# Mutating a minibinder against a BLUF domain-containing protein

The target was a BLUF domain-containing protein from Hyphomicrobiales.

Target sequence: MDLIGLTYVSIRRHKPETDPLEELRRIHQQSVRNNPDLGVTGVLLCTKNHYIQFIEGKEQTTLDLFDKIQKDKAHYNVKLRRSSTLDERQFPDWSMNVVYIQSINQALYGYEDPTSDLNPYHLTSDVLFGLLSAGTKQTLCSQLRVA

Starting binder: MSKLTAERDEYGDYVLLDNGKPVATIIASGMKLSPEQEKRIIEFAVALYETLLKIYKLVEENQ

All structures and effects on binding were computed, not measured.

## Round 1: V23K+A24L+T25F

Relative to the starting binder, V23K+A24L+T25F was predicted to bind about the same, and was not kept. Binder strand positions 23 and 25 still paired with target Gln102 and Tyr100, although other hydrogen bonds to Gln102 disappeared. Because this pairing runs through the backbone, it can plausibly accommodate different side chains.

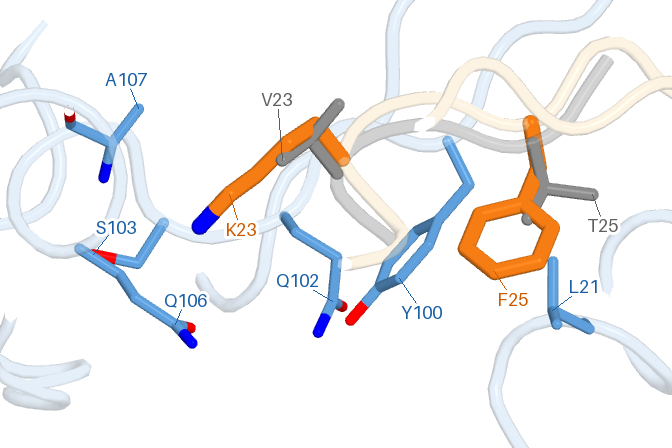
T25F and V23K near target Leu21, Tyr100 and Gln102, with old side chains gray, new ones orange and target residues blue. Only one of the repeated predictions is pictured each time, with dashes for its possible hydrogen bonds; the text follows the consensus of the predictions, so the two can differ.

## Round 2: S2K+Y49E+Y56F

The S2K+Y49E+Y56F variant's modelled grip was looser, so the starting binder remained the working design. On the binder's helix, Phe56 lacked the hydroxyl of tyrosine and lost the hydrogen bonds to target Asn105 and Ser116, while Glu49 lost contact with target Ala107. Either loss could have mattered; position 2 made no steady contact before or after.

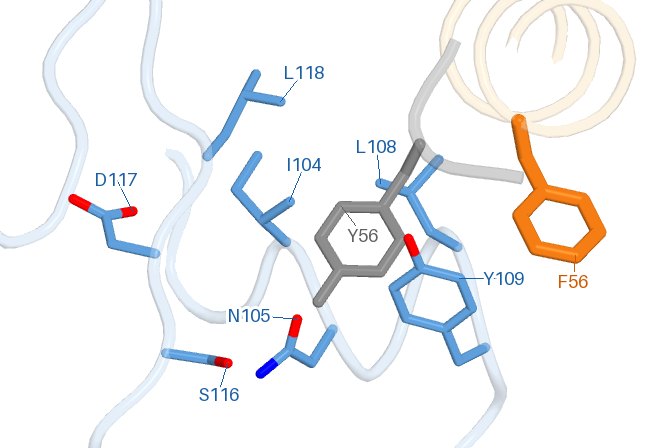
Y56F near target Asn105, Leu108, Tyr109 and Ser116.

## Round 3: Y11V+D13L+T51S

The predicted effect of Y11V+D13L+T51S on binding was strongly negative, and it was discarded. Binder Tyr11 had rested against target Arg25 while Asp13 paired with its positive charge; valine and leucine scarcely reached it. Binder Ser51, a methyl group smaller than threonine, also largely lost touch with target Leu131 and Ala134.

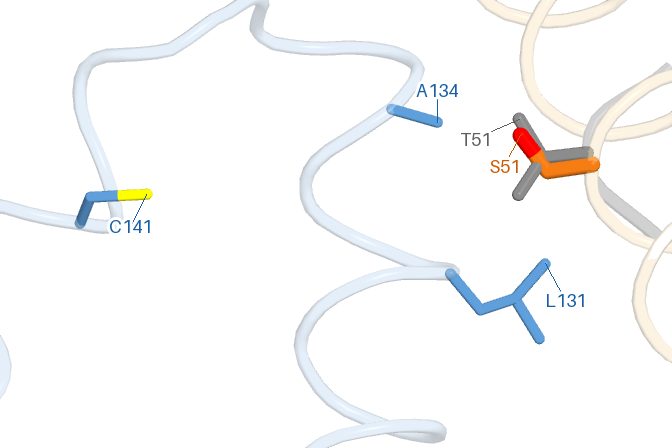
T51S near target Leu131 and Ala134.

## Round 4: S29N+E43S

With S29N+E43S, predicted binding was enhanced, and this became the working design. In a binder loop, Ser29 had merely leaned on target Arg25, whereas the longer asparagine hydrogen-bonded to that residue's backbone and to target His28. Binder position 43 made no steady contact either way, making Asn29 the likelier contributor, though it was not tested alone.

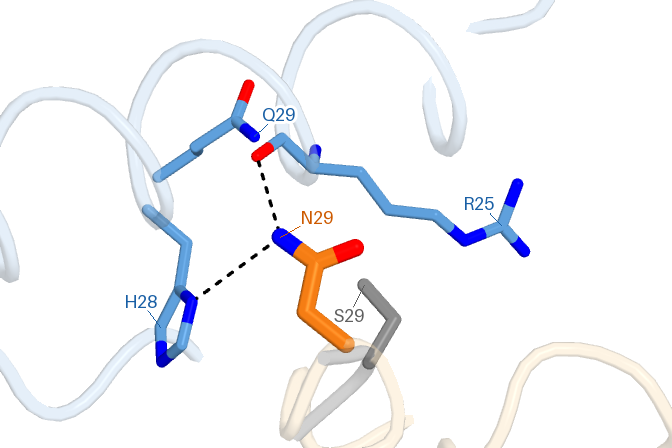
S29N near target Arg25 and His28.

## Round 5: I27Y+F44I

I27Y+F44I compromised predicted affinity and was dropped. Binder Tyr27 kept the isoleucine's contacts and added a hydrogen bond to the backbone of target Leu21. On the binder's helix, however, Ile44 retained only target Phe91 and Gly135, giving up Val43, Asn97, Val99 and Leu132. The smaller side chain probably left this pocket underfilled.

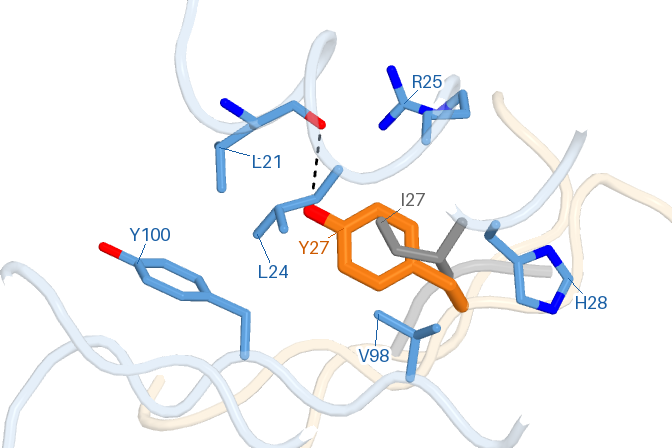
I27Y near target Leu21, Leu24, His28 and Val98.

## Round 6: A24E+Y49I

With A24E+Y49I, the binder appeared in the model to bind less tightly, and the working design stood. Binder Tyr49 had contacted target Ile104 and hydrogen-bonded to the Asn105 backbone; isoleucine did neither appreciably. Binder Glu24 gained contact with target Val99, but placed a charge beside nonpolar side chains, which may also have been costly.

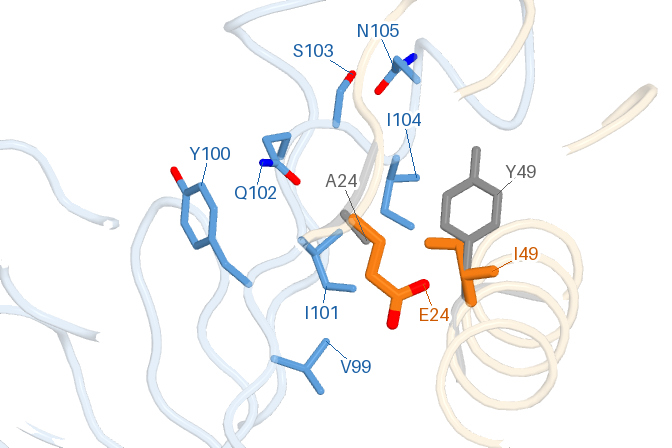
A24E and Y49I near target Val99, Ile101, Ile104 and Asn105.

## Round 7: A28L+L48F+E60D

Relative to the working design, A28L+L48F+E60D was predicted to bind far worse and was rejected. Binder Phe48 added contact with target Ile101, but neighboring binder Phe44 lost target Asn97 and Leu132, suggesting crowding. The shorter binder Asp60 no longer reached target Tyr111, while position 28 still only grazed target His28.

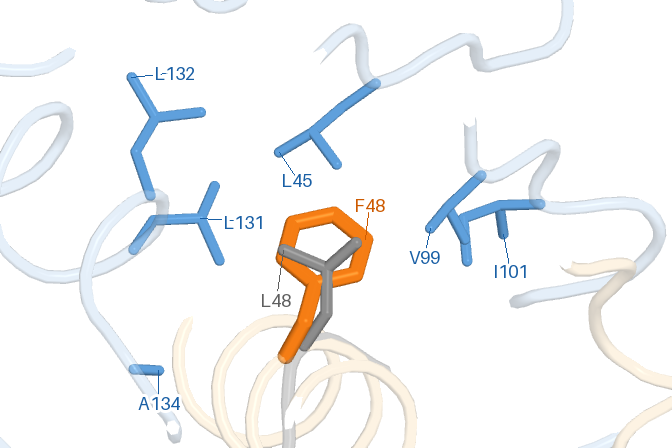
L48F near target Leu45, Val99, Ile101 and Leu131.

## Round 8: K21I+I26L+N29S

The K21I+I26L+N29S variant's computed grip was about as tight as before, and it was not adopted. Binder position 21 shifted from target Asn105 to Gln106, and Leu26 settled against target Val99. Restoring binder Ser29 removed the hydrogen bonds to target Arg25 and His28, so these were either dispensable or offset by the other mutations.

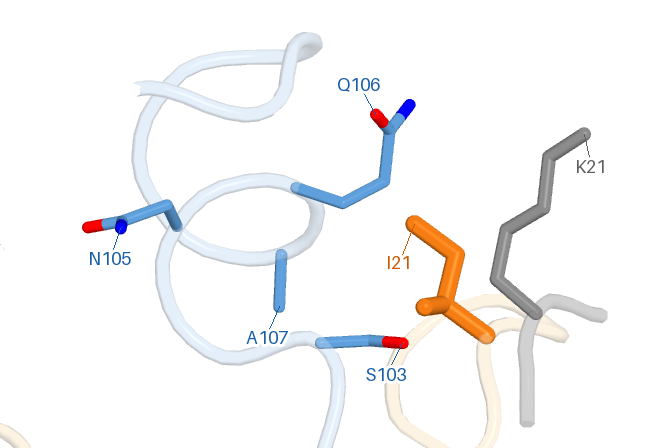
K21I near target Asn105 and Gln106.

## Round 9: T25M+N29K

The predicted effect of T25M+N29K was roughly neutral, leaving the working design unchanged. Binder Met25 preserved contact with target Leu21 and backbone pairing with Tyr100, but lost the bond to Gln102. Binder Lys29 hardly met target Arg25 or His28, further suggesting that Asn29 was not essential.

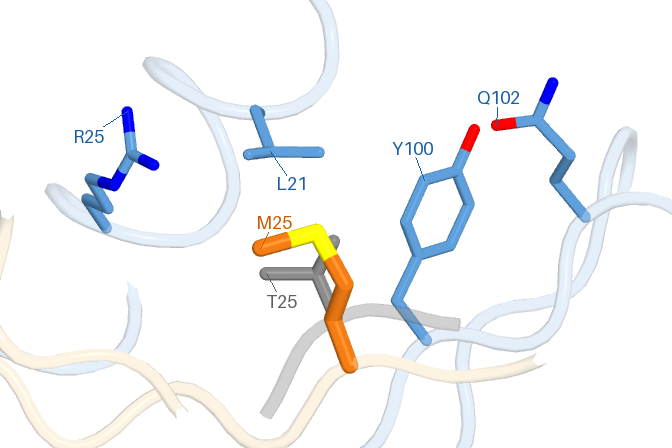
T25M near target Leu21, Tyr100 and Gln102.

## Round 10: S2I+D13Y+F44M

With S2I+D13Y+F44M, predicted binding was greatly diminished, and the variant was set aside. Binder Ile2 lost the serine's hydrogen bond to target Tyr109, and uncharged Tyr13 touched target Arg25 without a salt bridge. Flexible binder Met44 covered less of the pocket than phenylalanine, missing target Asn97, Val99 and Leu132. Any of these losses could have contributed.

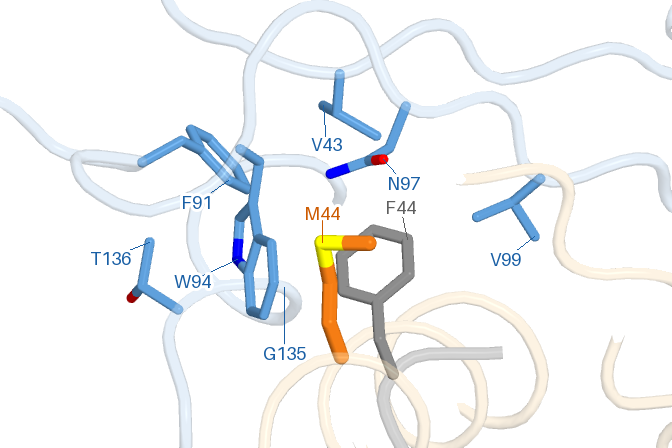
F44M near target Val43, Phe91, Asn97 and Gly135.

## Round 11: R40K+F44H+L48M

R40K+F44H+L48M boosted predicted affinity and became the working design. Binder Lys40 formed a salt bridge with target Asp93, which arginine had only brushed in the previous working design. Binder His44 lay against target Val43 and Trp94 and hydrogen-bonded to Asn97 and the Leu132 backbone, suggesting that this pocket suited a polar ring. Binder Met48 kept the leucine's contacts and added target Leu132. No mutation could be credited alone.

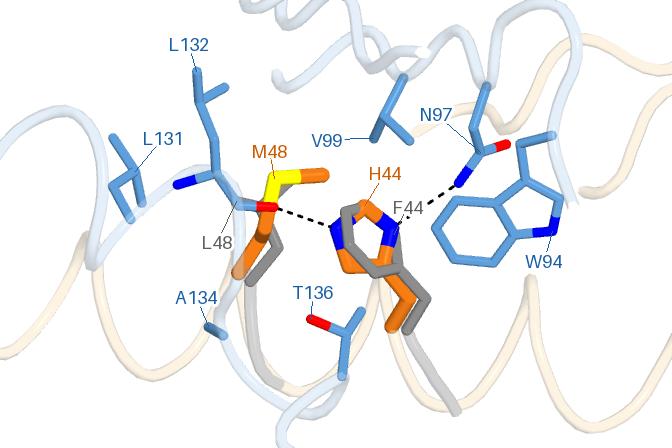
F44H and L48M near target Trp94, Asn97, Leu131 and Leu132.

## Round 12: Y11H+K39R+V46A

With Y11H+K39R+V46A, the binder appeared in the model to bind about as tightly, and the mutations were not retained. Binder His11 rested on target Arg25 as tyrosine had, and position 39 stayed clear of the target. New contacts, including binder Ala46 with target Cys141, brought no evident benefit.

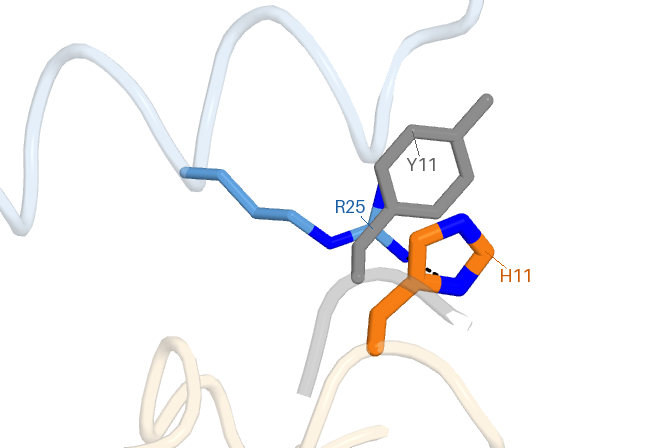
Y11H beside target Arg25.

## Round 13: Y11H+E50K

Relative to the working design, Y11H+E50K was predicted to bind about the same, so nothing was carried forward. Binder His11 again stood in for tyrosine against target Arg25. The charge reversal at binder position 50 was probably tolerated because neither side chain steadily touched the target.

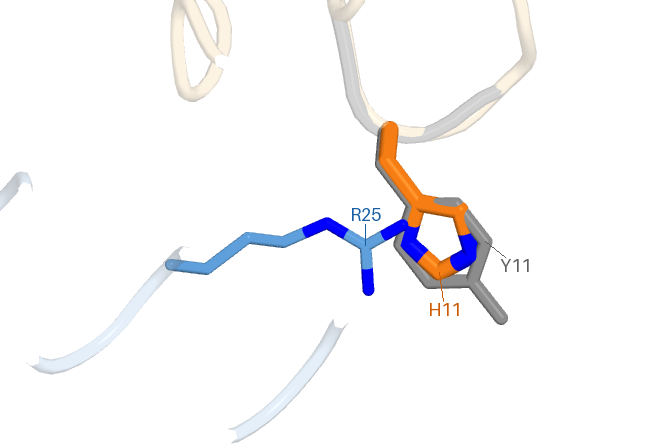
Y11H next to target Arg25.

## Round 14: D13E+I27W+Y49I

The D13E+I27W+Y49I variant's modelled grip was looser, and it was dropped. Binder Glu13 preserved the salt bridge with target Arg25. Bulky binder Trp27 reached target Leu21 and Tyr100 but lost its backbone bond to His28, and nearby binder Asn29 let go of target Arg25. Binder Ile49 again forfeited the hydrogen bond to target Asn105, a possible cost shared with round 6.

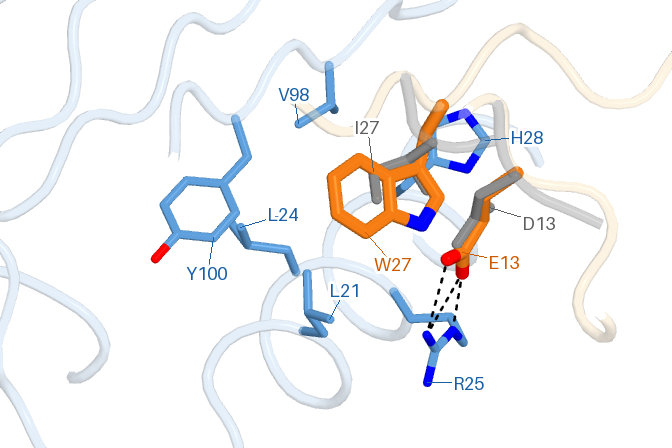
I27W and D13E near target Leu21, Arg25, His28 and Tyr100.

## Round 15: V23N+L53Y+Y56S

The predicted effect of V23N+L53Y+Y56S was negative, and the working design stayed. Binder Tyr56 had lain against target Ile104, Pro114 and Leu118 and hydrogen-bonded to the Pro114 and Thr115 backbone. Serine offered a hydroxyl too, but evidently lacked the reach. Binder Asn23 also lost its pairing with target Gln102, and Tyr53 lost target Tyr109.

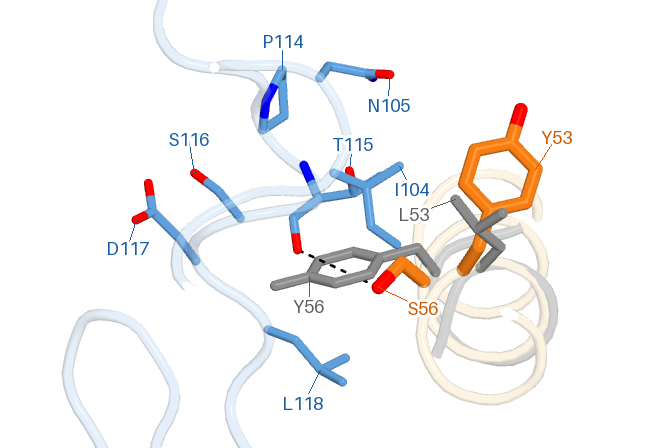
Y56S and L53Y near target Ile104, Pro114, Thr115 and Leu118.

## Round 16: Y11Q+I26E+M48F

With Y11Q+I26E+M48F, predicted binding was sharply diminished, and the variant was rejected. Binder Gln11 still touched target Arg25, but charged Glu26 largely lost the isoleucine's nonpolar contact with target Val99. Binder Phe48 spread onto target Val43, Phe91 and Gly135, while binder His44 lost target Val43 and its bond to Leu132. As in round 7, a ring at 48 may have crowded position 44.

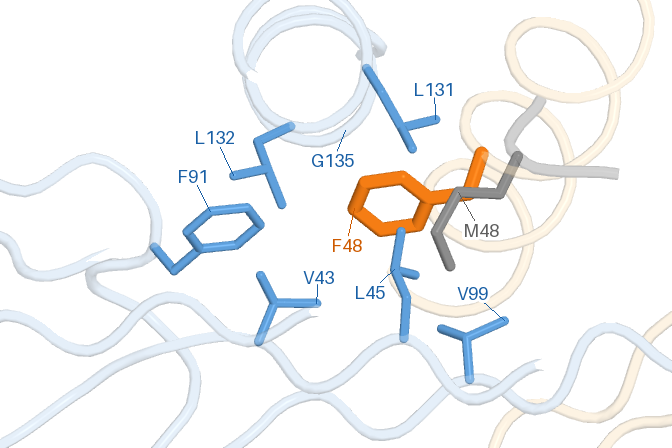
M48F near target Val43, Phe91, Leu132 and Gly135.

## The final design

The best design came from round 11. It carried S29N+R40K+E43S+F44H+L48M and was predicted to bind better than the starting binder, with a confidently modelled interface.

Final binder: MSKLTAERDEYGDYVLLDNGKPVATIIANGMKLSPEQEKKIISHAVAMYETLLKIYKLVEENQ

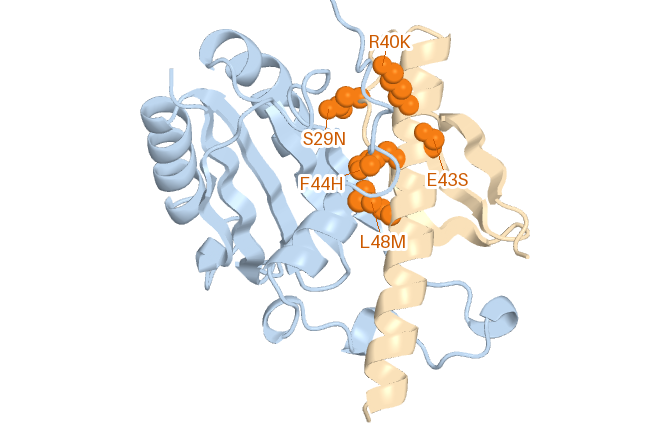
The final complex, with the target pale blue, the binder pale orange and side chains differing from the start as orange spheres.

## What the target wants from a binder

Because mutations came in groups, these preferences are inferences. The predictions favor a binder whose backbone at positions 23 to 27 pairs with the target's Val98 to Gln102 segment, with isoleucine at 27 and a nonpolar side chain at 26. Target Arg25 appears to want an acid at binder position 13, supported by tyrosine or histidine at 11. Binder Asn29 can add hydrogen bonds nearby but seems replaceable.

Along the binder's helix, the predictions favor Lys40 facing target Asp93, a ring at 44, and flexible methionine at 48; His44 can also hydrogen-bond to target Asn97. Binder Thr51, Leu52 and Ile55 cover target Leu131, while tyrosines at 49 and 56 combine nonpolar contact with hydrogen bonds to the target's backbone.

Changes to avoid, judging by the variants predicted to bind worse, are removing the charge at binder position 13, replacing Tyr49 or Tyr56, putting isoleucine or methionine at 44, and placing large rings at 27 or 48. Those rings gained contacts, but the designs carrying them lost predicted affinity.